Mutating a helical minibinder against Syntrophus uridine kinase

The starting design is a 63-residue minibinder with two helices, which lie against a hydrophobic helix near the C-terminus of its target, uridine kinase from Syntrophus. All structures and binding effects here are computed, and would take experiments to confirm.

Target: MTEEIQDLGTFDGMEGMERLRREAEDLLLRSPKIVIAVAGLPGSGKTVFVKDFARFGFGRLGKRDLVVIDDNTLYSTPFWRLTWKKLTLRKGSWRDFLASRNCRAVIFSNWVPSRFLDSADILVNLAVPEPRRLSRLRKREKGHPEKFDIQQKKTTLPVEPPFSVGRSMTIINDTRFSLLWCLFWMLRRGLSL

Starting binder: MSREERERKKEEFMRIWKEFEKEMDRLLDELEEAEDDEEQMEVLREMIELIMRLLAKVEEIKR

Modelled complex:
């Protein structure tokens, strides 16, 4: 058994989501709660990716079973709208905060999760072709050229202190497959299938 | 619900989903490529209509 990281490889959209679901479900057989970290360059689609989970759930887990955090922002969907709360926590406080959440899965999105977390059960790296990344950044930062300039220059992930990861994978985030995947499972849950 | 009934419902759901997924994939690509708000709104309208049709078919499975 490898004590460090089990790299699962690189996956296309839907295939990646299904592999992620299977890995998460396997871990949940042995643990009451897991932490899934989602990393990727600015413009890789991390925020949209994890917001879909906050809105619609994740695989067999409904939204009540999840805690979704994106760039220190806690998302929730108490009724029919997405709401959010910015969290101001010291790095050392994130472990305790996440441990105290009443959920089956924490989804923690940040371009460098190791700046906040000591470990994760699964690390998902979102990869996107550079032209697509820049296109998304231009649309996102329309009217804010200074923000676009800062974000487009972030072309590599920083080297950071050791980050204990049980399993890791890369998902190509080229289309908005996460919405379709979440709808699929939401409907499956609603049909008890 | 019996195992046989559940399997039949799964097969019907997968059929409906496959048709929906094909059309929604196309619309999501169009949404990504939309250049202005007018184009974006038109694609969103089509997506909503497609979702409404999906939900109607799912409701039929529940019966």
């Amino acid at each position: 058994m490898t004590e460090e990281i089990q790299d699962l490889g690189t996956f296309d959209g839907m295939e990646g989501m299904e592999r992620l679901r299977r890995e998460a479900e396997d871990l949940l057989l042995r643990s009451p709660k897991i932490v899934i970290a989602v990393a990727g360059l600015p413009g890789s689609g991390k925020t949209v990716f994890v917001k879909d989970f906050a809105r619609f759930g994740f695989g067999r887990l409904g939204k009540r079973d999840l805690v979704v955090i994106d760039d220190n922002t806690l998302y929730s969907t108490p009724f029919w709208r997405l709401t959010w709360k910015k969290l101001t926590l010291r790095k050392g406080s994130w472990r305790d905060f996440l441990a105290s959440r009443n959920c089956r899965a924490v989804i923690f999105s940040n371009w460098v999760p190791s700046r906040f977390l000591d470990s994760a059960d699964i690390l998902v790296n979102l990869a996107v072709p550079e032209p697509r990344r820049l296109s998304r950044l231009r649309k996102r930062e329309k009217g804010h050229p200074e923000k676009f300039d800062i974000q487009q220059k972030k072309t590599t992930l920083p080297v950071e202190p050791p980050f204990s990861v049980g399993r890791s994978m890369t998902i190509i985030n080229d289309t908005r497959f996460s919405l379709l995947w979440c709808l699929f499972w939401m409907l499956r849950r609603g049909l008890s299938l | 619900m019996s195992r046989e009934e559940r399997e039949r419902k799964k097969e019907e759901f997968m059929r409906i989903w496959k048709e929906f997924e094909k059309e929604m994939d196309r619309l999501l690509d169009e949404l990504e490529e939309a250049e202005d708000d007018e184009e974006q709104m038109e694609v969103l309208r089509e997506m909503i209509e497609l979702i409404m049709r999906l939900l109607a078919k799912v409701e039929e499975i529940k019966r």

The binder's first helix makes most of the contacts. Its F13, M14, W17, F20 and M24 cover a strip of the target that includes L180, L183, F184, L187 and L191, while its E32 and E33 reach a basic patch around target R132. From the second helix, L54, V58, I61 and K62 lean on target L187 and L191. Each round mutates the best binder so far, which I call the template.

Round 1 combines F13Y and M24Y in the first helix, and predicted binding is weaker. F13 normally nestles among target F184, L187, R188, L191 and L193, and M24 rests on target L180. The variant cannot be placed reliably. Burying a hydroxyl at either site could be costly, but the two effects cannot be separated.

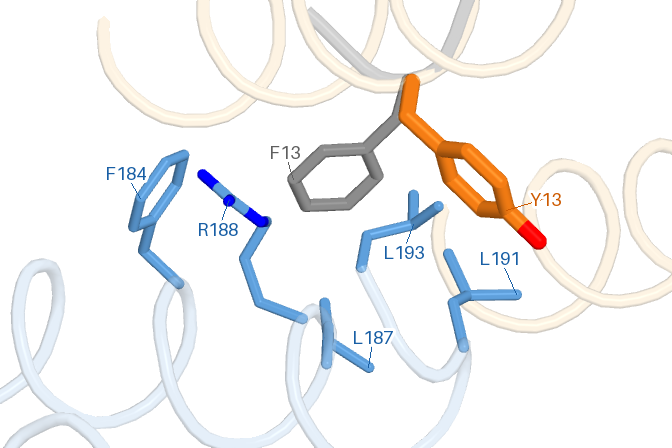
F13Y overlaid on the template's pose, with the old side chain gray, the new one orange and target F184, L187, R188, L191 and L193 blue. Throughout, dashed lines are the polar contacts of just the one model drawn; only those that persist from model to model count as bonds in the text.

Round 2 makes D29L and I61H, one in each helix, and the design is less likely to bind, by the model. D29 only grazes target T175, whereas I61 sits against target L191. A polar ring may suit that leucine poorly, though with two mutations and no dependable pose this is tentative.

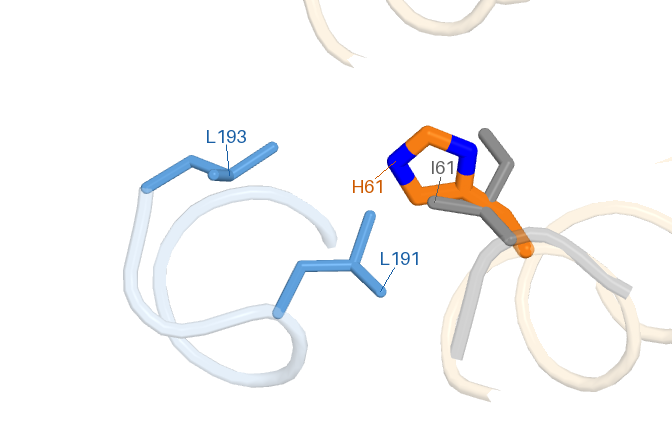
I61H superimposed on the template's pose, beside target L191 and L193.

Round 3 pairs K9A with F20M in the first helix, and the modelled interface deteriorates. In the template, K9 brushes target L193 and F20 covers target L180. The variant's position is uncertain, so losing the aromatic ring is only one possible explanation.

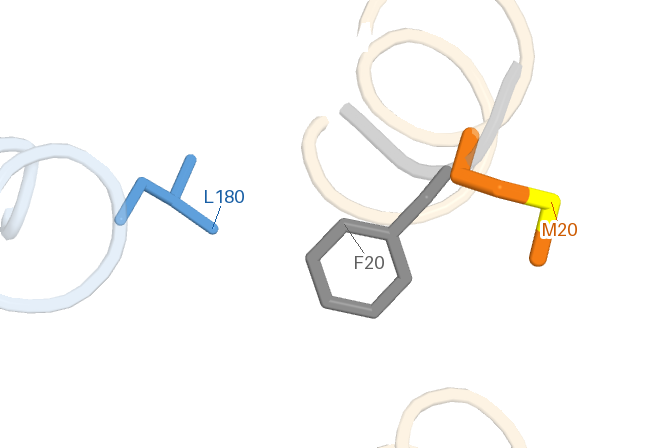
F20M laid onto the template's pose, next to target L180.

Round 4 tries R6K near the binder's N-terminus, leaving predicted binding about the same. Arginine hydrogen bonds to the backbone of target S192, while lysine lies against target L193 instead. It looks like an even trade, and the starting design remains the template.

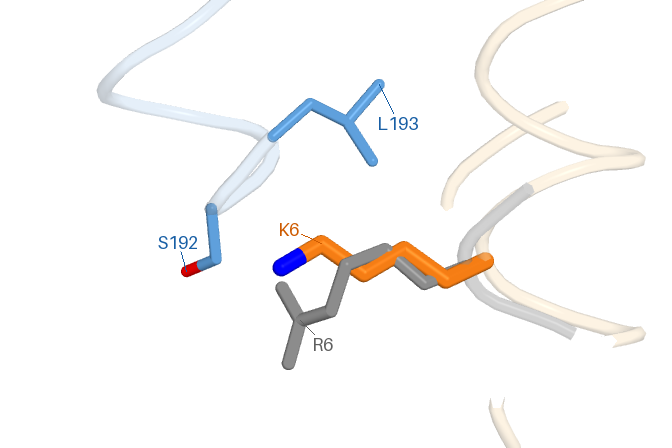
R6K with target S192 and L193.

Round 5 introduces R3P and K10N, which together are predicted to boost binding. Position 3 has no lasting target contact before or after. K10, however, holds a positive charge close to target R188, and asparagine replaces that likely repulsion with a hydrogen bond while still touching target L193. Binder F20 also gains target L183. Charge relief is a plausible cause, though it is not tested alone. Both mutations enter the template.

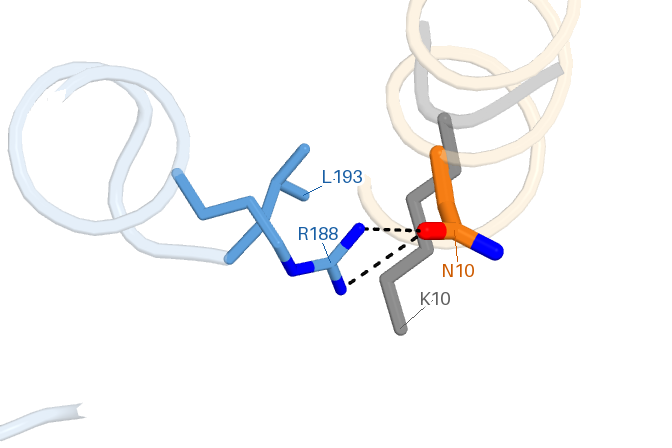
K10N with target R188 and L193.

Round 6 tests K9L with N10H, and the modelled interface is neither better nor worse. Leucine reaches target L191 and L193. Histidine keeps the hydrogen bond to target R188 but lets go of L193, and binder F20 loses target L183. The gains and losses may cancel, and neither mutation is kept.

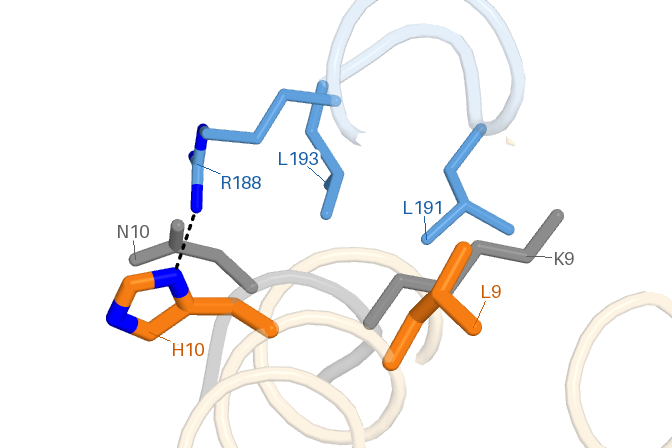
N10H and K9L beside target R188, L191 and L193.

In round 7, N10D makes little difference to predicted binding. The hydrogen bond to target R188 becomes a salt bridge, but binder L28 loses target L180 and binder E32 loses its salt bridge to target R132. An added charge pair need not bring a net gain, and N10 stays.

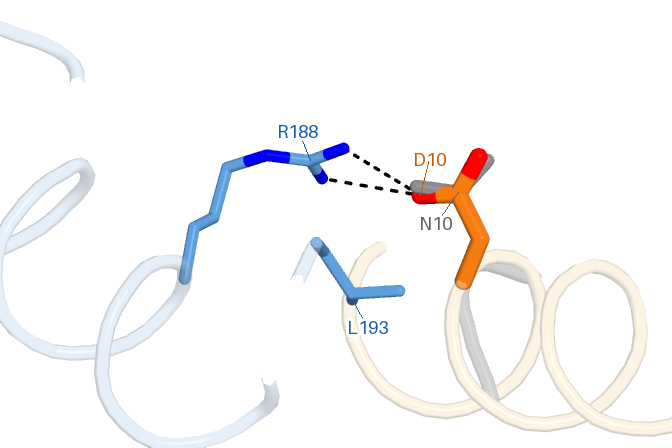
N10D with target R188 and L193.

Round 8 puts L28S late in the first helix, and predicted binding holds level. Serine exchanges leucine's contact with target L180 for one with F177 and a hydrogen bond to R176. Binder E32 loses its salt bridge to target R132, and binder R6 leaves target S192 for the mixed charges of target R21, E25 and R60. A small polar residue seems tolerable here, but the template keeps L28.

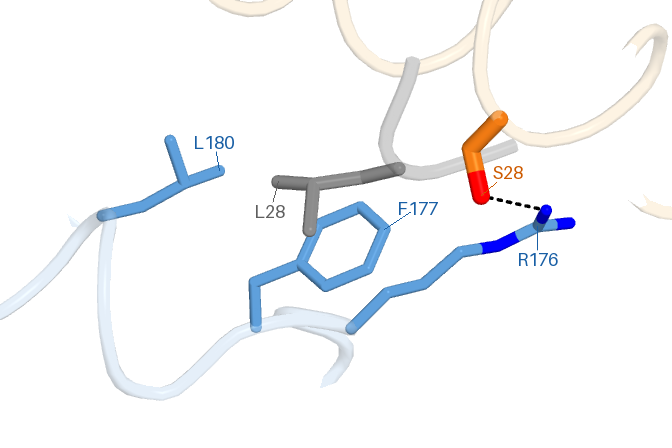
L28S among target R176, F177 and L180.

Round 9, M14D in the binder's first helix, is predicted to destabilize the complex. Methionine lies against target F184, whereas aspartate gives that up and only skims target R188. The likely cost is trading a flexible, nonpolar partner for an aromatic ring for a short, charged side chain.

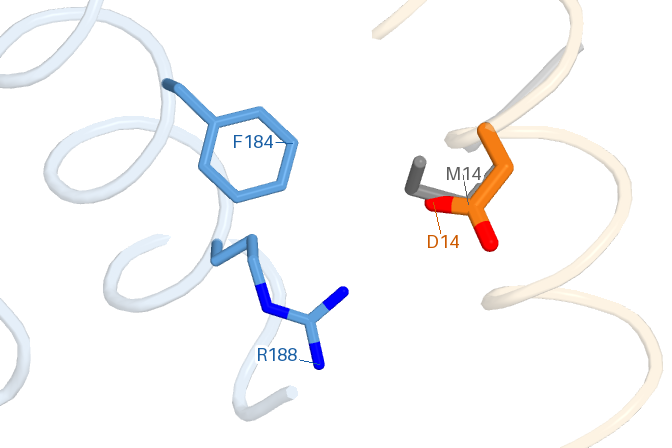
Binder M14D with target F184 and R188.

Round 10 places I61Q near the end of the second helix, and predicted binding is weaker. Isoleucine presses against target L191, which glutamine hardly reaches. This single mutation suggests a preference for a hydrophobic side chain, consistent with round 2.

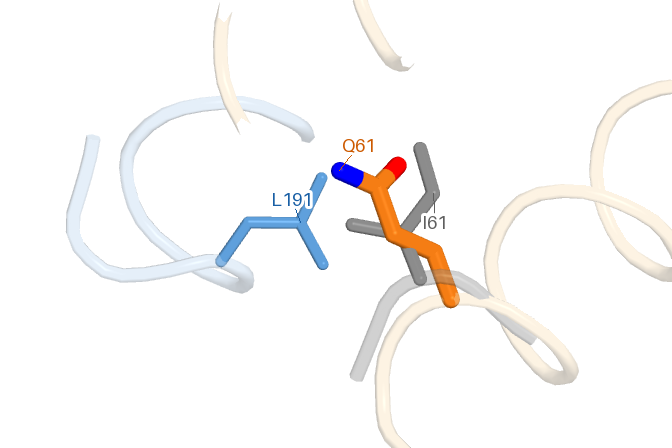
I61Q beside target L191.

Round 11 combines K9V and D29Y, toward opposite ends of the first helix, and the modelled interface improves greatly. Valine settles against target L191 and L193, where lysine only brushed L193. Tyrosine lightly touches target R132 and T175, where aspartate had no steady partner. Binder A34 gains a backbone hydrogen bond to target K139, while binder I61 loses target L191. Leucine at position 9 reached the same residues in round 6 without a net benefit, so the contacts do not fully explain a gain this large. Both mutations are carried forward.

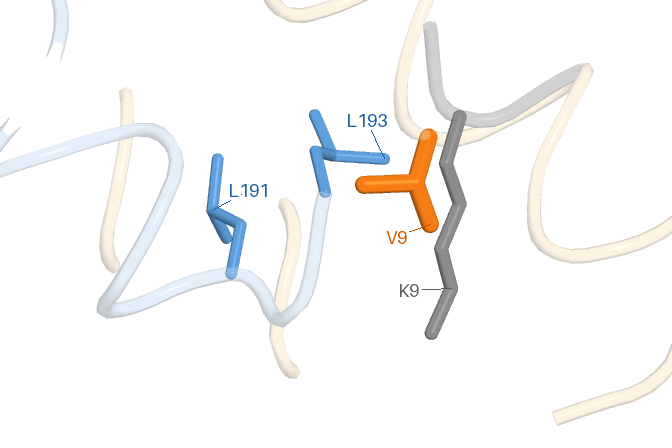
K9V with target L191 and L193.

Round 12 makes V43I and L54T in the second helix, and the pair is predicted to diminish binding. Neither residue at position 43 engages the target, but threonine at 54 loses leucine's contact with target L187. That loss is the likelier cause, although an effect of V43I on the binder's fold cannot be excluded.

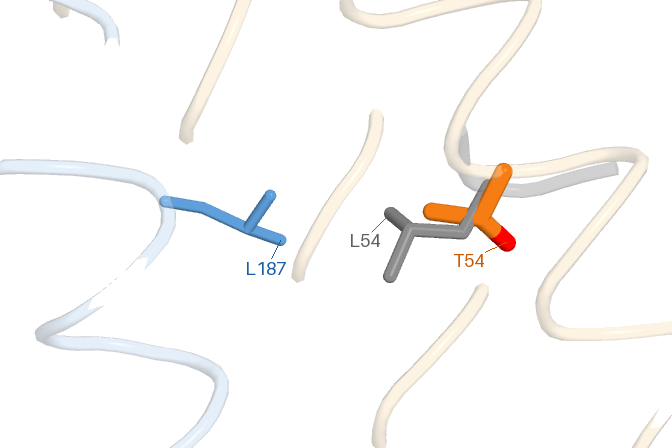
L54T beside target L187.

Round 13 tries R63K at the binder's C-terminus, and predicted binding is essentially unchanged. Neither side chain holds on to the target, and the charge is conserved. The template keeps R63.

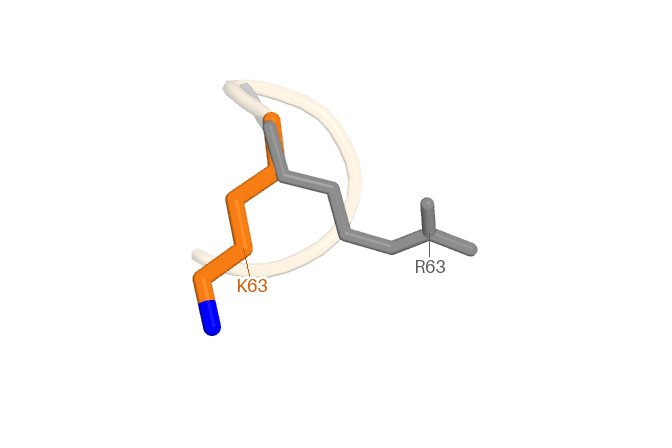
R63K, with no target residue near enough to show.

With L55E in round 14, the design is more likely to bind, by the model. This second-helix leucine only grazes target L187, and glutamate makes no persistent contact. Elsewhere, binder I51 now meets target L183 and binder I61 returns to target L191. The benefit therefore seems indirect, perhaps through a shift in how the helix sits. L55E joins the template.

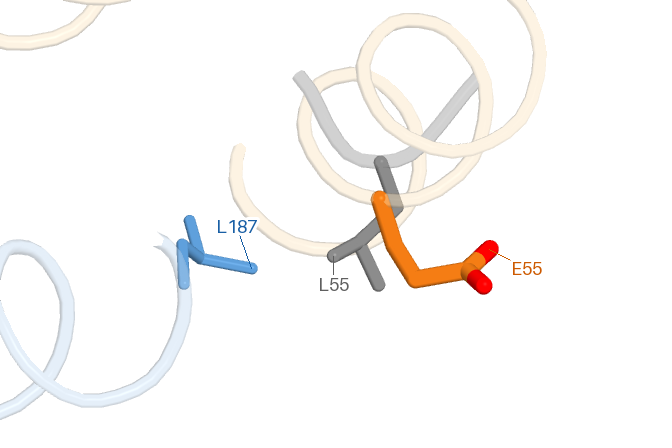
L55E with target L187.

Round 15 pairs L28F with A34L, in the loop between the helices, and the modelled interface deteriorates sharply. Phenylalanine keeps target R176 and adds L179 and L180, but position 34 loses its backbone hydrogen bond to target K139. Binder E21, E32 and I51 also lose their packing against target L180, T175 and L183, respectively. Extra bulk at either site may disturb the wider fit.

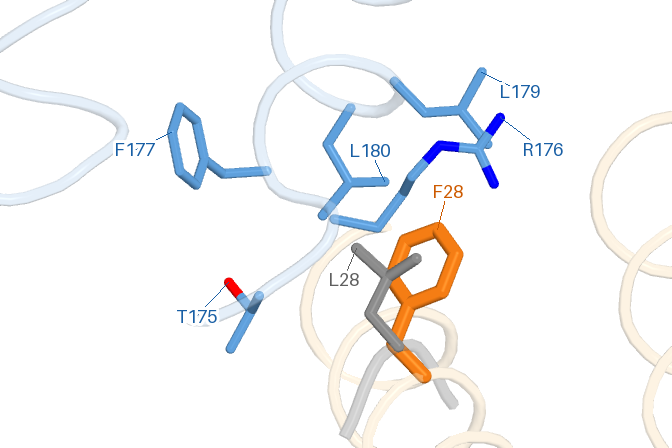
L28F among target T175, R176, F177, L179 and L180.

Round 16 tests N10I with E32W, and predicted binding is far weaker. No trustworthy pose emerges. Isoleucine's side chain cannot reproduce the hydrogen bond to target R188, and tryptophan cannot replace the salt bridges to target R132 and R136, so either mutation could be responsible.

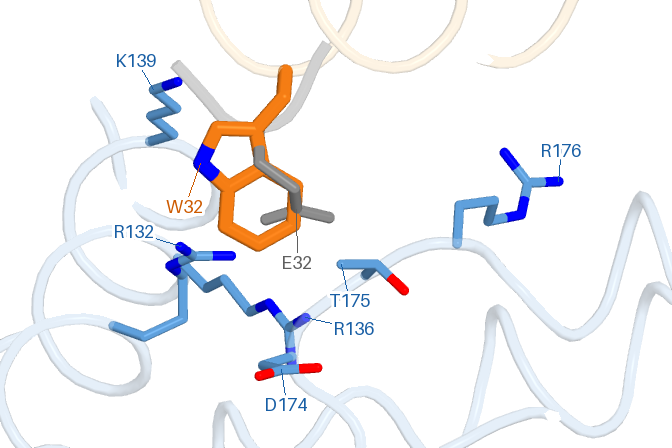
E32W with target R132, R136, K139, D174, T175 and R176.

Round 17 makes E32N alone, at the end of the first helix, and is predicted to destabilize the complex severely. Asparagine hydrogen bonds to target R132 and the backbone of target D174, and the backbone bond to target K139 survives. Both salt bridges vanish, however, and binder E21 loses target L180 as L28 gains it. Neutral hydrogen bonds apparently cannot stand in for glutamate's charge and reach.

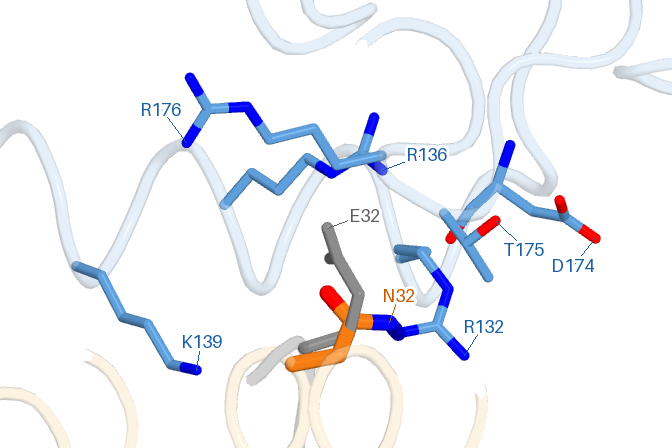
E32N with target R132, R136, K139, D174, T175 and R176.

Round 18 puts D25I in the first helix, and predicted binding is stronger. Aspartate scarcely meets target L180, while isoleucine covers both F177 and L180, plausibly extending the hydrophobic interface. Binder L28 gains packing and a backbone hydrogen bond with target T175, and binder Y29 hydrogen bonds to target D174, although binder I51 loses target L183. D25I is kept.

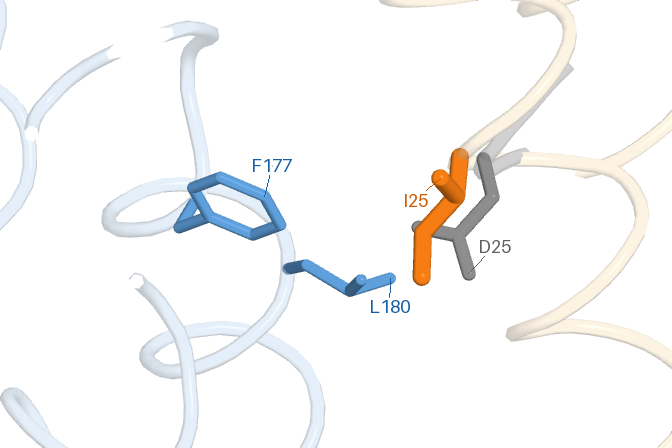
D25I beside target F177 and L180.

That template is the best design overall. It carries R3P, K9V, K10N, D25I, D29Y and L55E, has a confidently modelled interface, and is predicted to bind far better than the starting design.

Final binder: MSPEERERVNEEFMRIWKEFEKEMIRLLYELEEAEDDEEQMEVLREMIELIMRLEAKVEEIKR

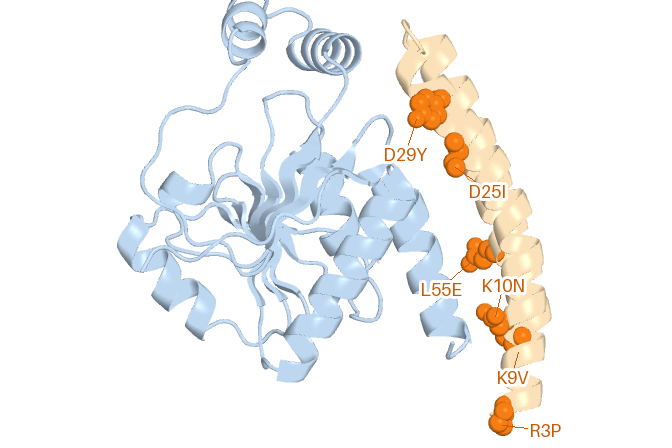
The whole final complex, with the target pale blue, the binder pale orange and side chains that differ from the start as orange spheres.

For this target, the predictions favor a continuous nonpolar face along the stretch from F177 to L193. On the binder, that means aromatic F13, W17 and F20, flanked by V9, M14, M24 and I25 and backed by L54, V58 and I61 from the second helix. Polar replacements at 14 and 61 are disfavored, and probably at 54 too, whereas the peripheral position 55 does better with glutamate than with leucine.

Around that face, the predictions favor matching polar chemistry. The clearest case is glutamate at binder position 32, facing target R132 and R136, with E33 alongside and the A34 backbone bonded to target K139. Near target R188, asparagine and aspartate serve about equally at binder position 10, and a positive charge seems best avoided. Above all, the predictions argue against neutralizing E32 or adding bulk at positions 28 and 34 together.